# Reshaping a nanobody's contacts with ZapA

The starting design is a nanobody that sits against helices of the cell division protein ZapA from Cohaesibacter.

Target sequence: MVQVSVSINGRAYRMACEDGQEEHLLALSRRFDAMIEQLKESFGEIGDQRLTVMAGIMAMDLLAEADGKVKALNEEISALRDARSAVMEKSEGDQEALAERIDKASEQLEKLSKVLLES

Starting nanobody: QVQLVESGGGSVQAGGSLRLSCVASGDTDSIRVVGWFRQAPGKEREGVAALYTRLGFTYYADSVKGRFTVSLDNAKNTVYLQMNSLKPEDTALYYCAAANNQLIRVPDPKEYDYWGQGTQVTVSA

The predicted pose of the binder on its target:
Amino acid sequence: MVQVSVSINGRAYRMACEDGQEEHLLALSRRFDAMIEQLKESFGEIGDQRLTVMAGIMAMDLLAEADGKVKALNEEISALRDARSAVMEKSEGDQEALAERIDKASEQLEKLSKVLLES
Amino acid sequence: QVQLVESGGGSVQAGGSLRLSCVASGDTDSIRVVGWFRQAPGKEREGVAALYTRLGFTYYADSVKGRFTVSLDNAKNTVYLQMNSLKPEDTALYYCAAANNQLIRVPDPKEYDYWGQGTQVTVSA
Repeated sequence: MVQVSVSINGRAYRMACEDGQEEHLLALSRRFDAMIEQLKESFGEIGDQRLTVMAGIMAMDLLAEADGKVKALNEEISALRDARSAVMEKSEGDQEALAERIDKASEQLEKLSKVLLES
Repeated sequence: QVQLVESGGGSVQAGGSLRLSCVASGDTDSIRVVGWFRQAPGKEREGVAALYTRLGFTYYADSVKGRFTVSLDNAKNTVYLQMNSLKPEDTALYYCAAANNQLIRVPDPKEYDYWGQGTQVTVSA
């Protein structure tokens, strides 16, 4: 356990975190602080507690939106994989059909060759 | 692409009320903030009110706080501006604007992606 000092809306908070997580916690703190600054630029001085609650709610909404995008992208990936599998199955079927035609042509050429050589 | 159409403007005496409507069409699910702006003759366009469409946060300019109310009807894709206790100083061309990004400076018209053509509000003494 180590302690990290984060700055949120001009106030320092000492937080404990696991060794090796210091930079991650600081990065999250900077992102949250930037969000509060953005809200302050729009709404002015409406109270530090209110700004922090609004930023928290906005962060959770951004998370929900990102989760939705991940779900949509996973559905798109699944659809594309199904389409790729269908193309691959058709390609394999076409290759099998071609091999069968080649085999039949080879048999016909072999029969013709026998007729020509025996003559 | 989003299209915005304002309506509800008109003439009214000081102390009266009007309700403006802003109907959105097109890719409306991408809208995150709807703002109301106004421009009086010879003045710059100014932010009047705004609504975060998902979060419900509301913004009002100091000059209209307590008199104006912004609201949303999701079923109709319509944002309303209820204007009460109107003053001659409220006379202006009123615009509806929409932004796809909620991390914006809400009263700044430069932050908005889509604009309506405006509806005139005239308040006589």

All structures and binding outcomes here come from computation, and none has been measured. Numbering runs sequentially along each chain, without an antibody scheme.

The nanobody's CDR2 residues Y52, L55, F57 and Y59 cover a hydrophobic patch formed by ZapA's F43, M54 and M58. Nearby, its R32 and R54 form salt bridges with target E65 and D61, respectively. CDR3 lies along target M58, D61 and S42. Each variant alters the baseline, meaning the best design so far.

## R54->G

How does R54->G change binding to ZapA?

Prediction: It erodes binding severely.

CDR2's R54 pairs with target D61. Glycine removes that charge and loosens the backbone, either of which may explain why no reliable pose emerges.

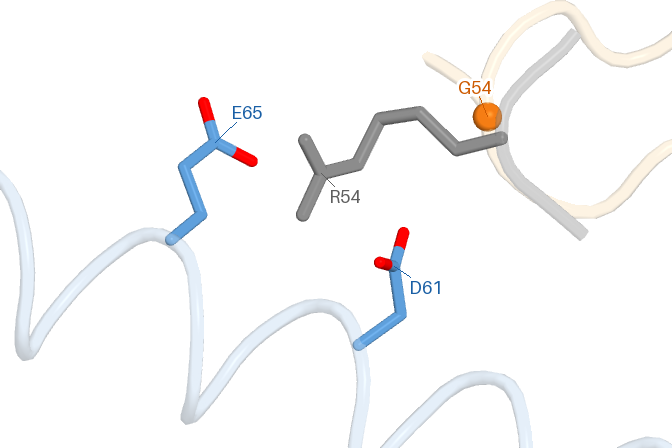
R54->G near target D61 and E65, with the old side chain gray, the new one orange and target residues blue. Each close-up shows one of several predicted models, with close polar atoms joined by dashes; only those that persist from model to model count as bonds in the text.

## F57->K/I104->L

Which binds more tightly, F57->K/I104->L or the baseline?

Prediction: The baseline, by far.

The binder's F57 rests on target M54 and M58, while its I104 makes a backbone hydrogen bond with target S42. The variant finds no convincing placement. Lysine's charge plausibly suits the methionines poorly, though the leucine may also matter.

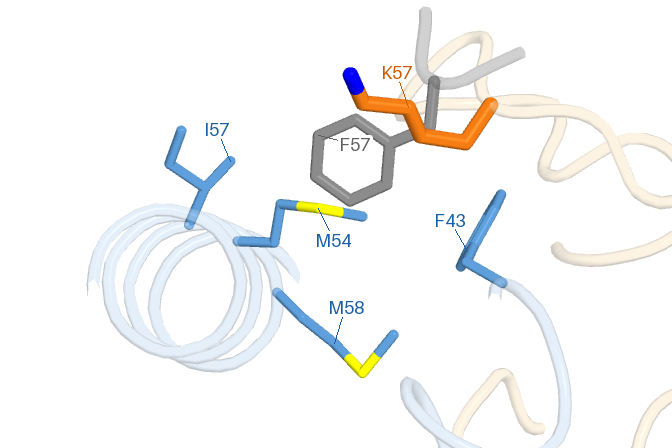
F57->K beside target F43, M54, I57 and M58.

## F57->H/R105->H

How does F57->H/R105->H fare against the baseline?

Prediction: It fares much worse.

Docking becomes uncertain. CDR3's R105 only grazes target Q38, E41 and S42, so suspicion falls more on swapping the hydrophobic F57 for a smaller, polar ring. Neither replacement is isolated, however.

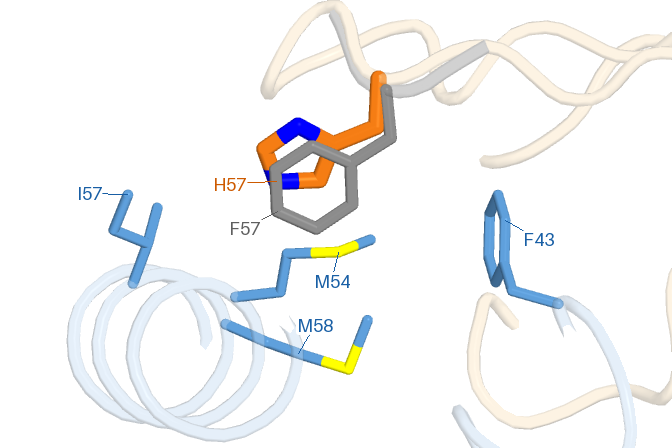
F57->H, overlaid on the earlier pose, beside target F43, M54, I57 and M58.

## R105->K

What does R105->K do to binding?

Prediction: It leaves binding about as is.

Lysine keeps the positive charge, and the position goes from glancing contacts to a backbone hydrogen bond with target Q38. That bond brings no evident benefit. The baseline keeps R105.

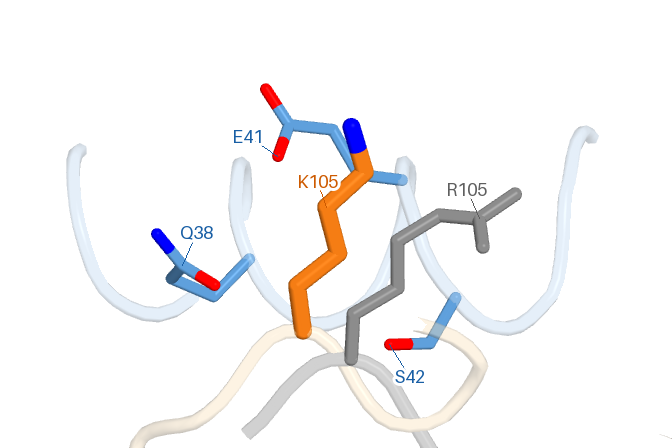
R105->K beside target Q38, E41 and S42.

## Y52->L/L103->N

Does Y52->L/L103->N or the baseline hold ZapA more tightly?

Prediction: The baseline does.

The binder's Y52 covers target F43 and M58, and its L103 also touches M58. Losing a ring and introducing a polar amide could each weaken this hydrophobic packing, but the variant's pose is too uncertain to tell.

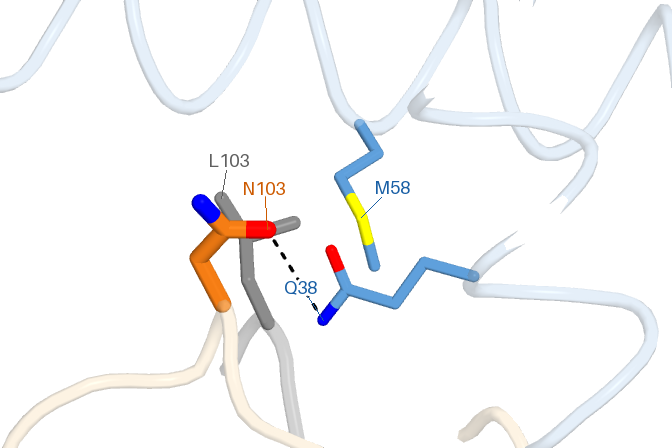
L103->N near target Q38 and M58.

## F57->W

How does F57->W compare with the baseline?

Prediction: It fares better.

Tryptophan keeps phenylalanine's contacts with target M54 and M58 and also reaches target I57. Its broader ring probably covers more of the hydrophobic surface. W57 joins the baseline.

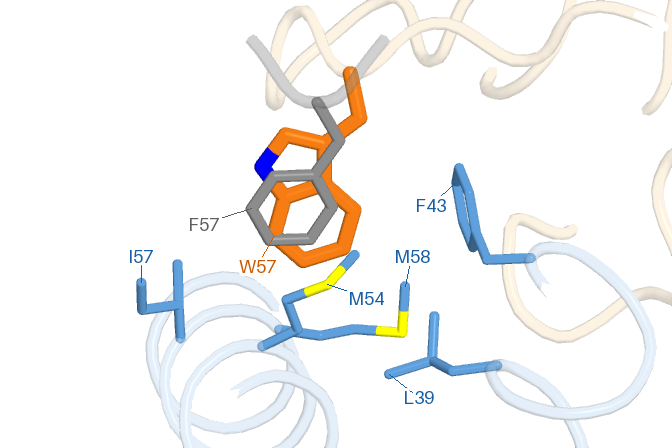
F57->W beside target L39, F43, M54, I57 and M58.

## W57->I

How does W57->I affect binding?

Prediction: It weakens binding sharply.

The ring spanning target M54, I57 and M58 is gone, and no dependable pose remains. Isoleucine is hydrophobic too, so this position appears to need aromatic breadth as well. W57 stays.

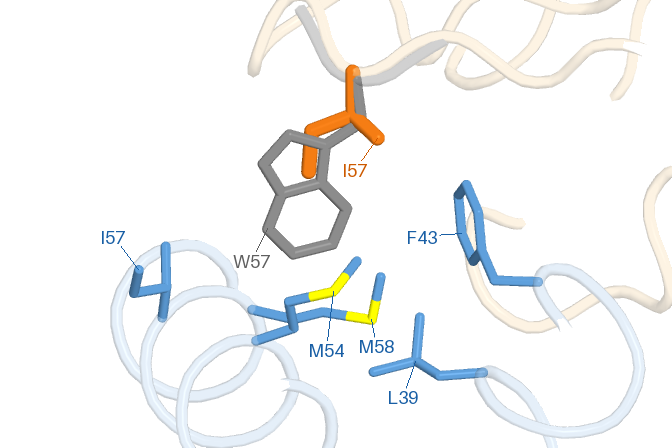
W57->I, overlaid on the earlier pose, beside target L39, F43, M54, I57 and M58.

## L103->V/R105->N

Which is the tighter binder, L103->V/R105->N or the baseline?

Prediction: The variant is.

In this baseline, the binder's L103 touches target M35 and M58; the shorter valine touches M35 and Q38. N105 keeps arginine's contact with target E41 and adds a backbone hydrogen bond with Q38. Smaller side chains may let CDR3 settle against the helix, though neither earns separate credit. Both are carried forward.

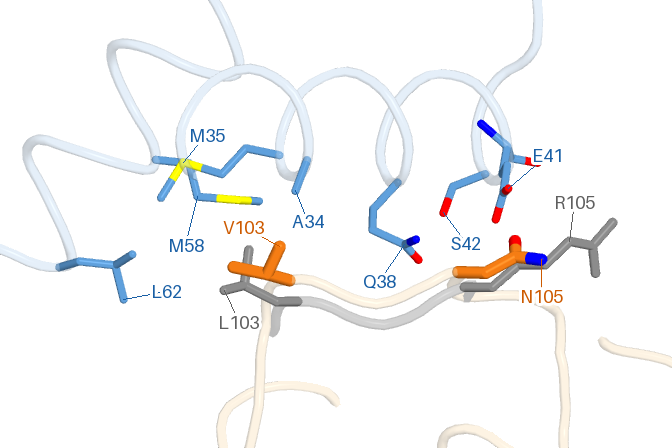
L103->V/R105->N near target A34, M35, Q38, E41, S42, M58 and L62.

## Q102->R/P107->G

How does Q102->R/P107->G fare against ZapA?

Prediction: Better than the baseline.

CDR3's Q102 lies against target M58 and L62 and hydrogen-bonds to D61. Arginine preserves the packing and forms salt bridges with D61 and E65, while glycine gives up proline's contact with target S42. Charge pairing is a plausible source of the gain, but added loop flexibility could contribute. Both replacements enter the baseline.

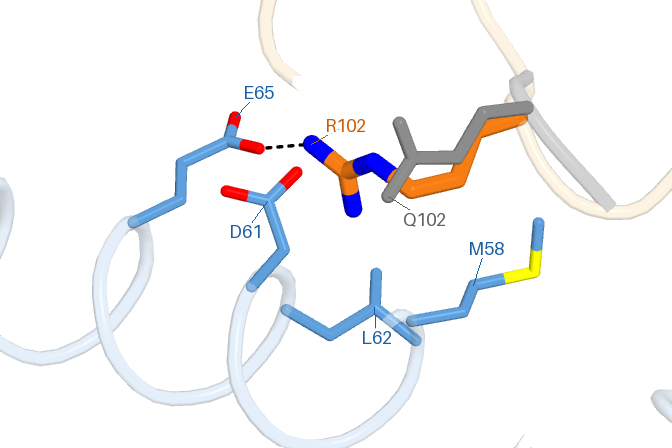
Q102->R beside target M58, D61, L62 and E65.

## V33->I

What effect does V33->I have on binding?

Prediction: It erodes binding greatly.

Neither residue at this CDR1 position steadily touches ZapA. Elsewhere, the binder's W57 gains contact with target F43, while its R54, Y59 and N105 lose packing against E65, F43 and E41, respectively. Extra bulk might nudge the loops, but direct contacts offer no explanation. V33 stays.

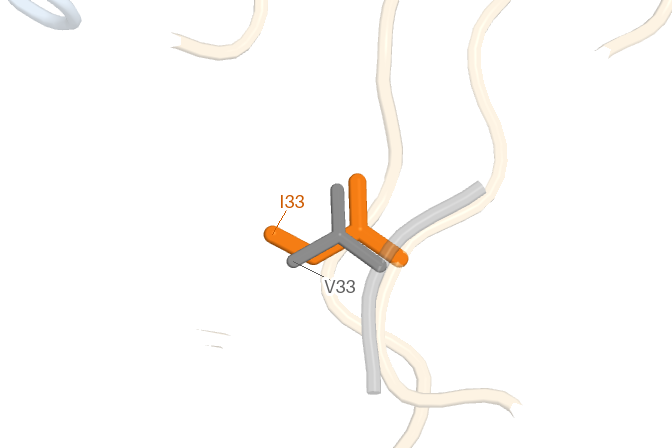
V33->I, with no target residue close enough to draw.

## Y52->F/R54->L

Which binds more tightly, Y52->F/R54->L or the baseline?

Prediction: The baseline, by a wide margin.

The binder's F52 retains tyrosine's contacts with target F43 and M58, but L54 only brushes D61, losing arginine's salt bridge and its packing against E65. The pose shifts, and binder Y59 leaves F43. Together with R54->G, this suggests the charge matters, although the missing hydroxyl could also contribute.

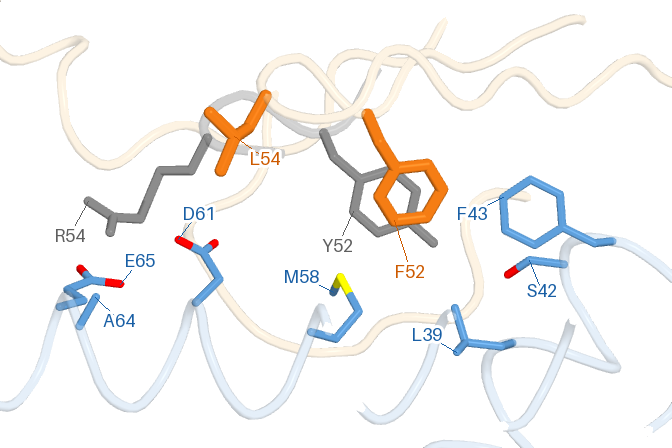
Y52->F/R54->L near target L39, S42, F43, M58, D61, A64 and E65.

## Y52->R/T58->V

How does Y52->R/T58->V compare with the baseline?

Prediction: It fares far worse.

No trustworthy placement appears. The binder's T58 scarcely meets target F43, whereas its Y52 lies on F43 and M58. A charge on that nonpolar patch is the likelier problem, though valine's effect is not separated.

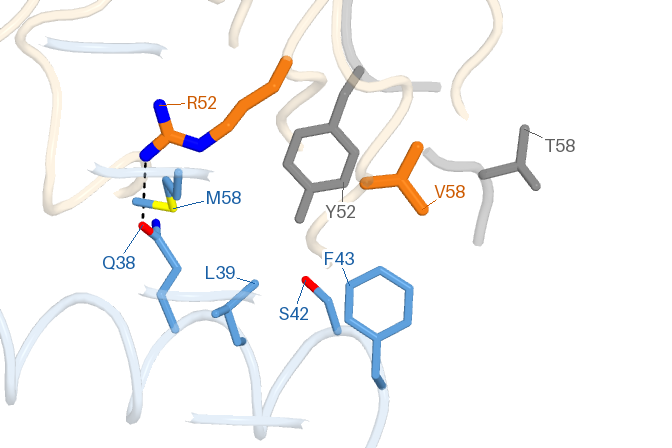
Y52->R/T58->V near target Q38, L39, S42, F43 and M58.

## V33->I/E111->K

How does V33->I/E111->K change binding?

Prediction: It leaves binding roughly unchanged.

Binder position 33 still makes no steady contact, and K111 loses glutamate's faint touch on target Q38. Since V33->I alone does much worse, lysine may compensate, or the earlier prediction may be unstable. The contacts do not settle this, and neither replacement is kept.

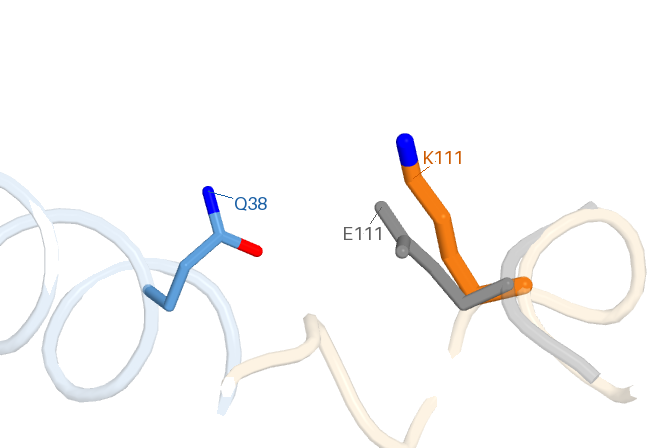
E111->K near target Q38.

## L55->P/N105->D

Does L55->P/N105->D or the baseline bind more tightly?

Prediction: The baseline, by a long way.

The binder's L55 lies against target M58 and D61, and its N105 meets Q38 and E41. The variant has no reliable pose. Proline could distort CDR2, aspartate could repel E41, or both.

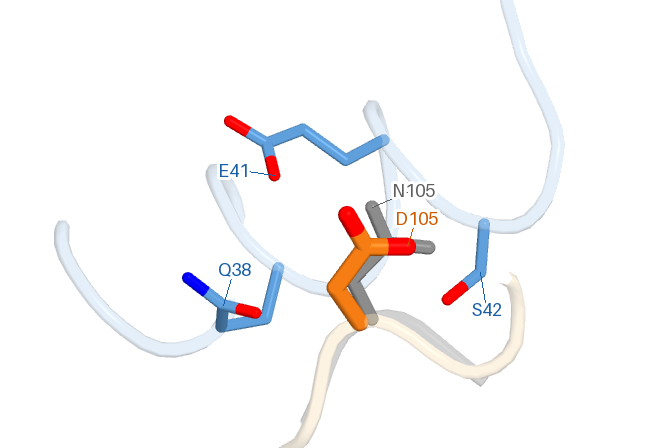
N105->D beside target Q38, E41 and S42.

## R102->P/V103->Q

How does R102->P/V103->Q fare against the baseline?

Prediction: It fares worse.

Proline keeps only the contact with target L62, giving up M58 and the salt bridges to D61 and E65. Glutamine retains target M35 but trades Q38 for L62. The binder's R54 and Y59 also lose packing against E65 and F43, respectively. Lost charge pairing is a likely contributor, and neither replacement is kept.

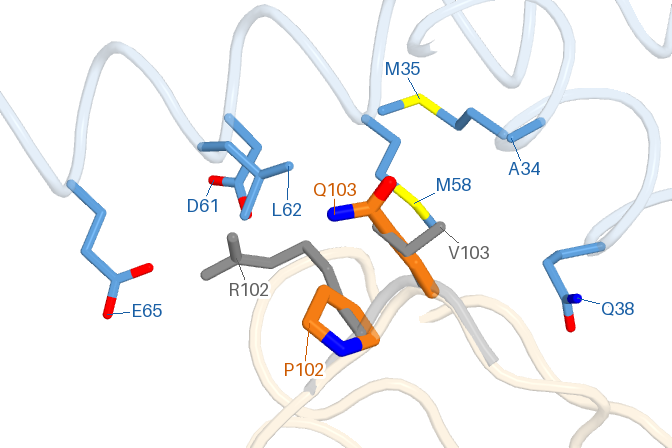
R102->P/V103->Q near target A34, M35, Q38, M58, D61, L62 and E65.

## What ZapA wants from a binder

The best design carries F57->W/Q102->R/L103->V/R105->N/P107->G. It is predicted to bind far better than the start, with moderate confidence in the modelled interface.

Final nanobody: QVQLVESGGGSVQAGGSLRLSCVASGDTDSIRVVGWFRQAPGKEREGVAALYTRLGWTYYADSVKGRFTVSLDNAKNTVYLQMNSLKPEDTALYYCAAANNRVINVGDPKEYDYWGQGTQVTVSA

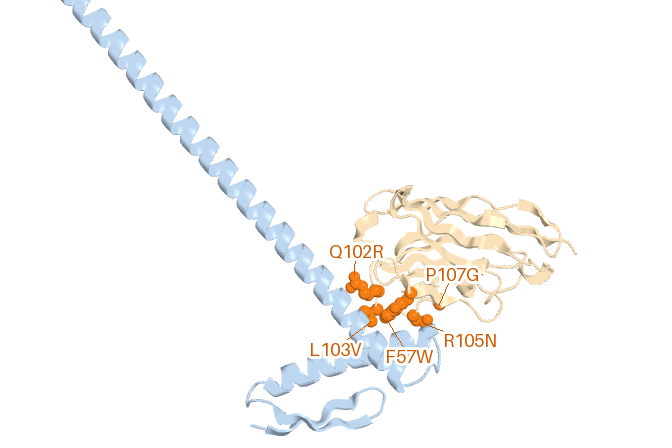
The final complex, with ZapA pale blue, the nanobody pale orange and side chains that differ from the start as orange spheres.

The predictions favor aromatic cover over ZapA's F43, M54, I57 and M58. Tryptophan does best among the residues tried at binder position 57, flanked by Y52, L55 and Y59. Beside this patch, they favor arginines facing the acidic D61 and E65, supplied by the binder's R54, R102 and R32, although R32 also sits near the target's like-charged K69.

Along ZapA's M35, Q38, E41 and S42, the favored CDR3 combines compact V103 with neutral N105, while I104 and V106 make backbone hydrogen bonds with S42.

The predictions disfavor removing R54 or shrinking the ring at binder position 57. With less certainty, because the replacements came in pairs, they also argue against charged or polar residues on the hydrophobic patch, an acid beside target E41, and proline at binder positions 55 or 102.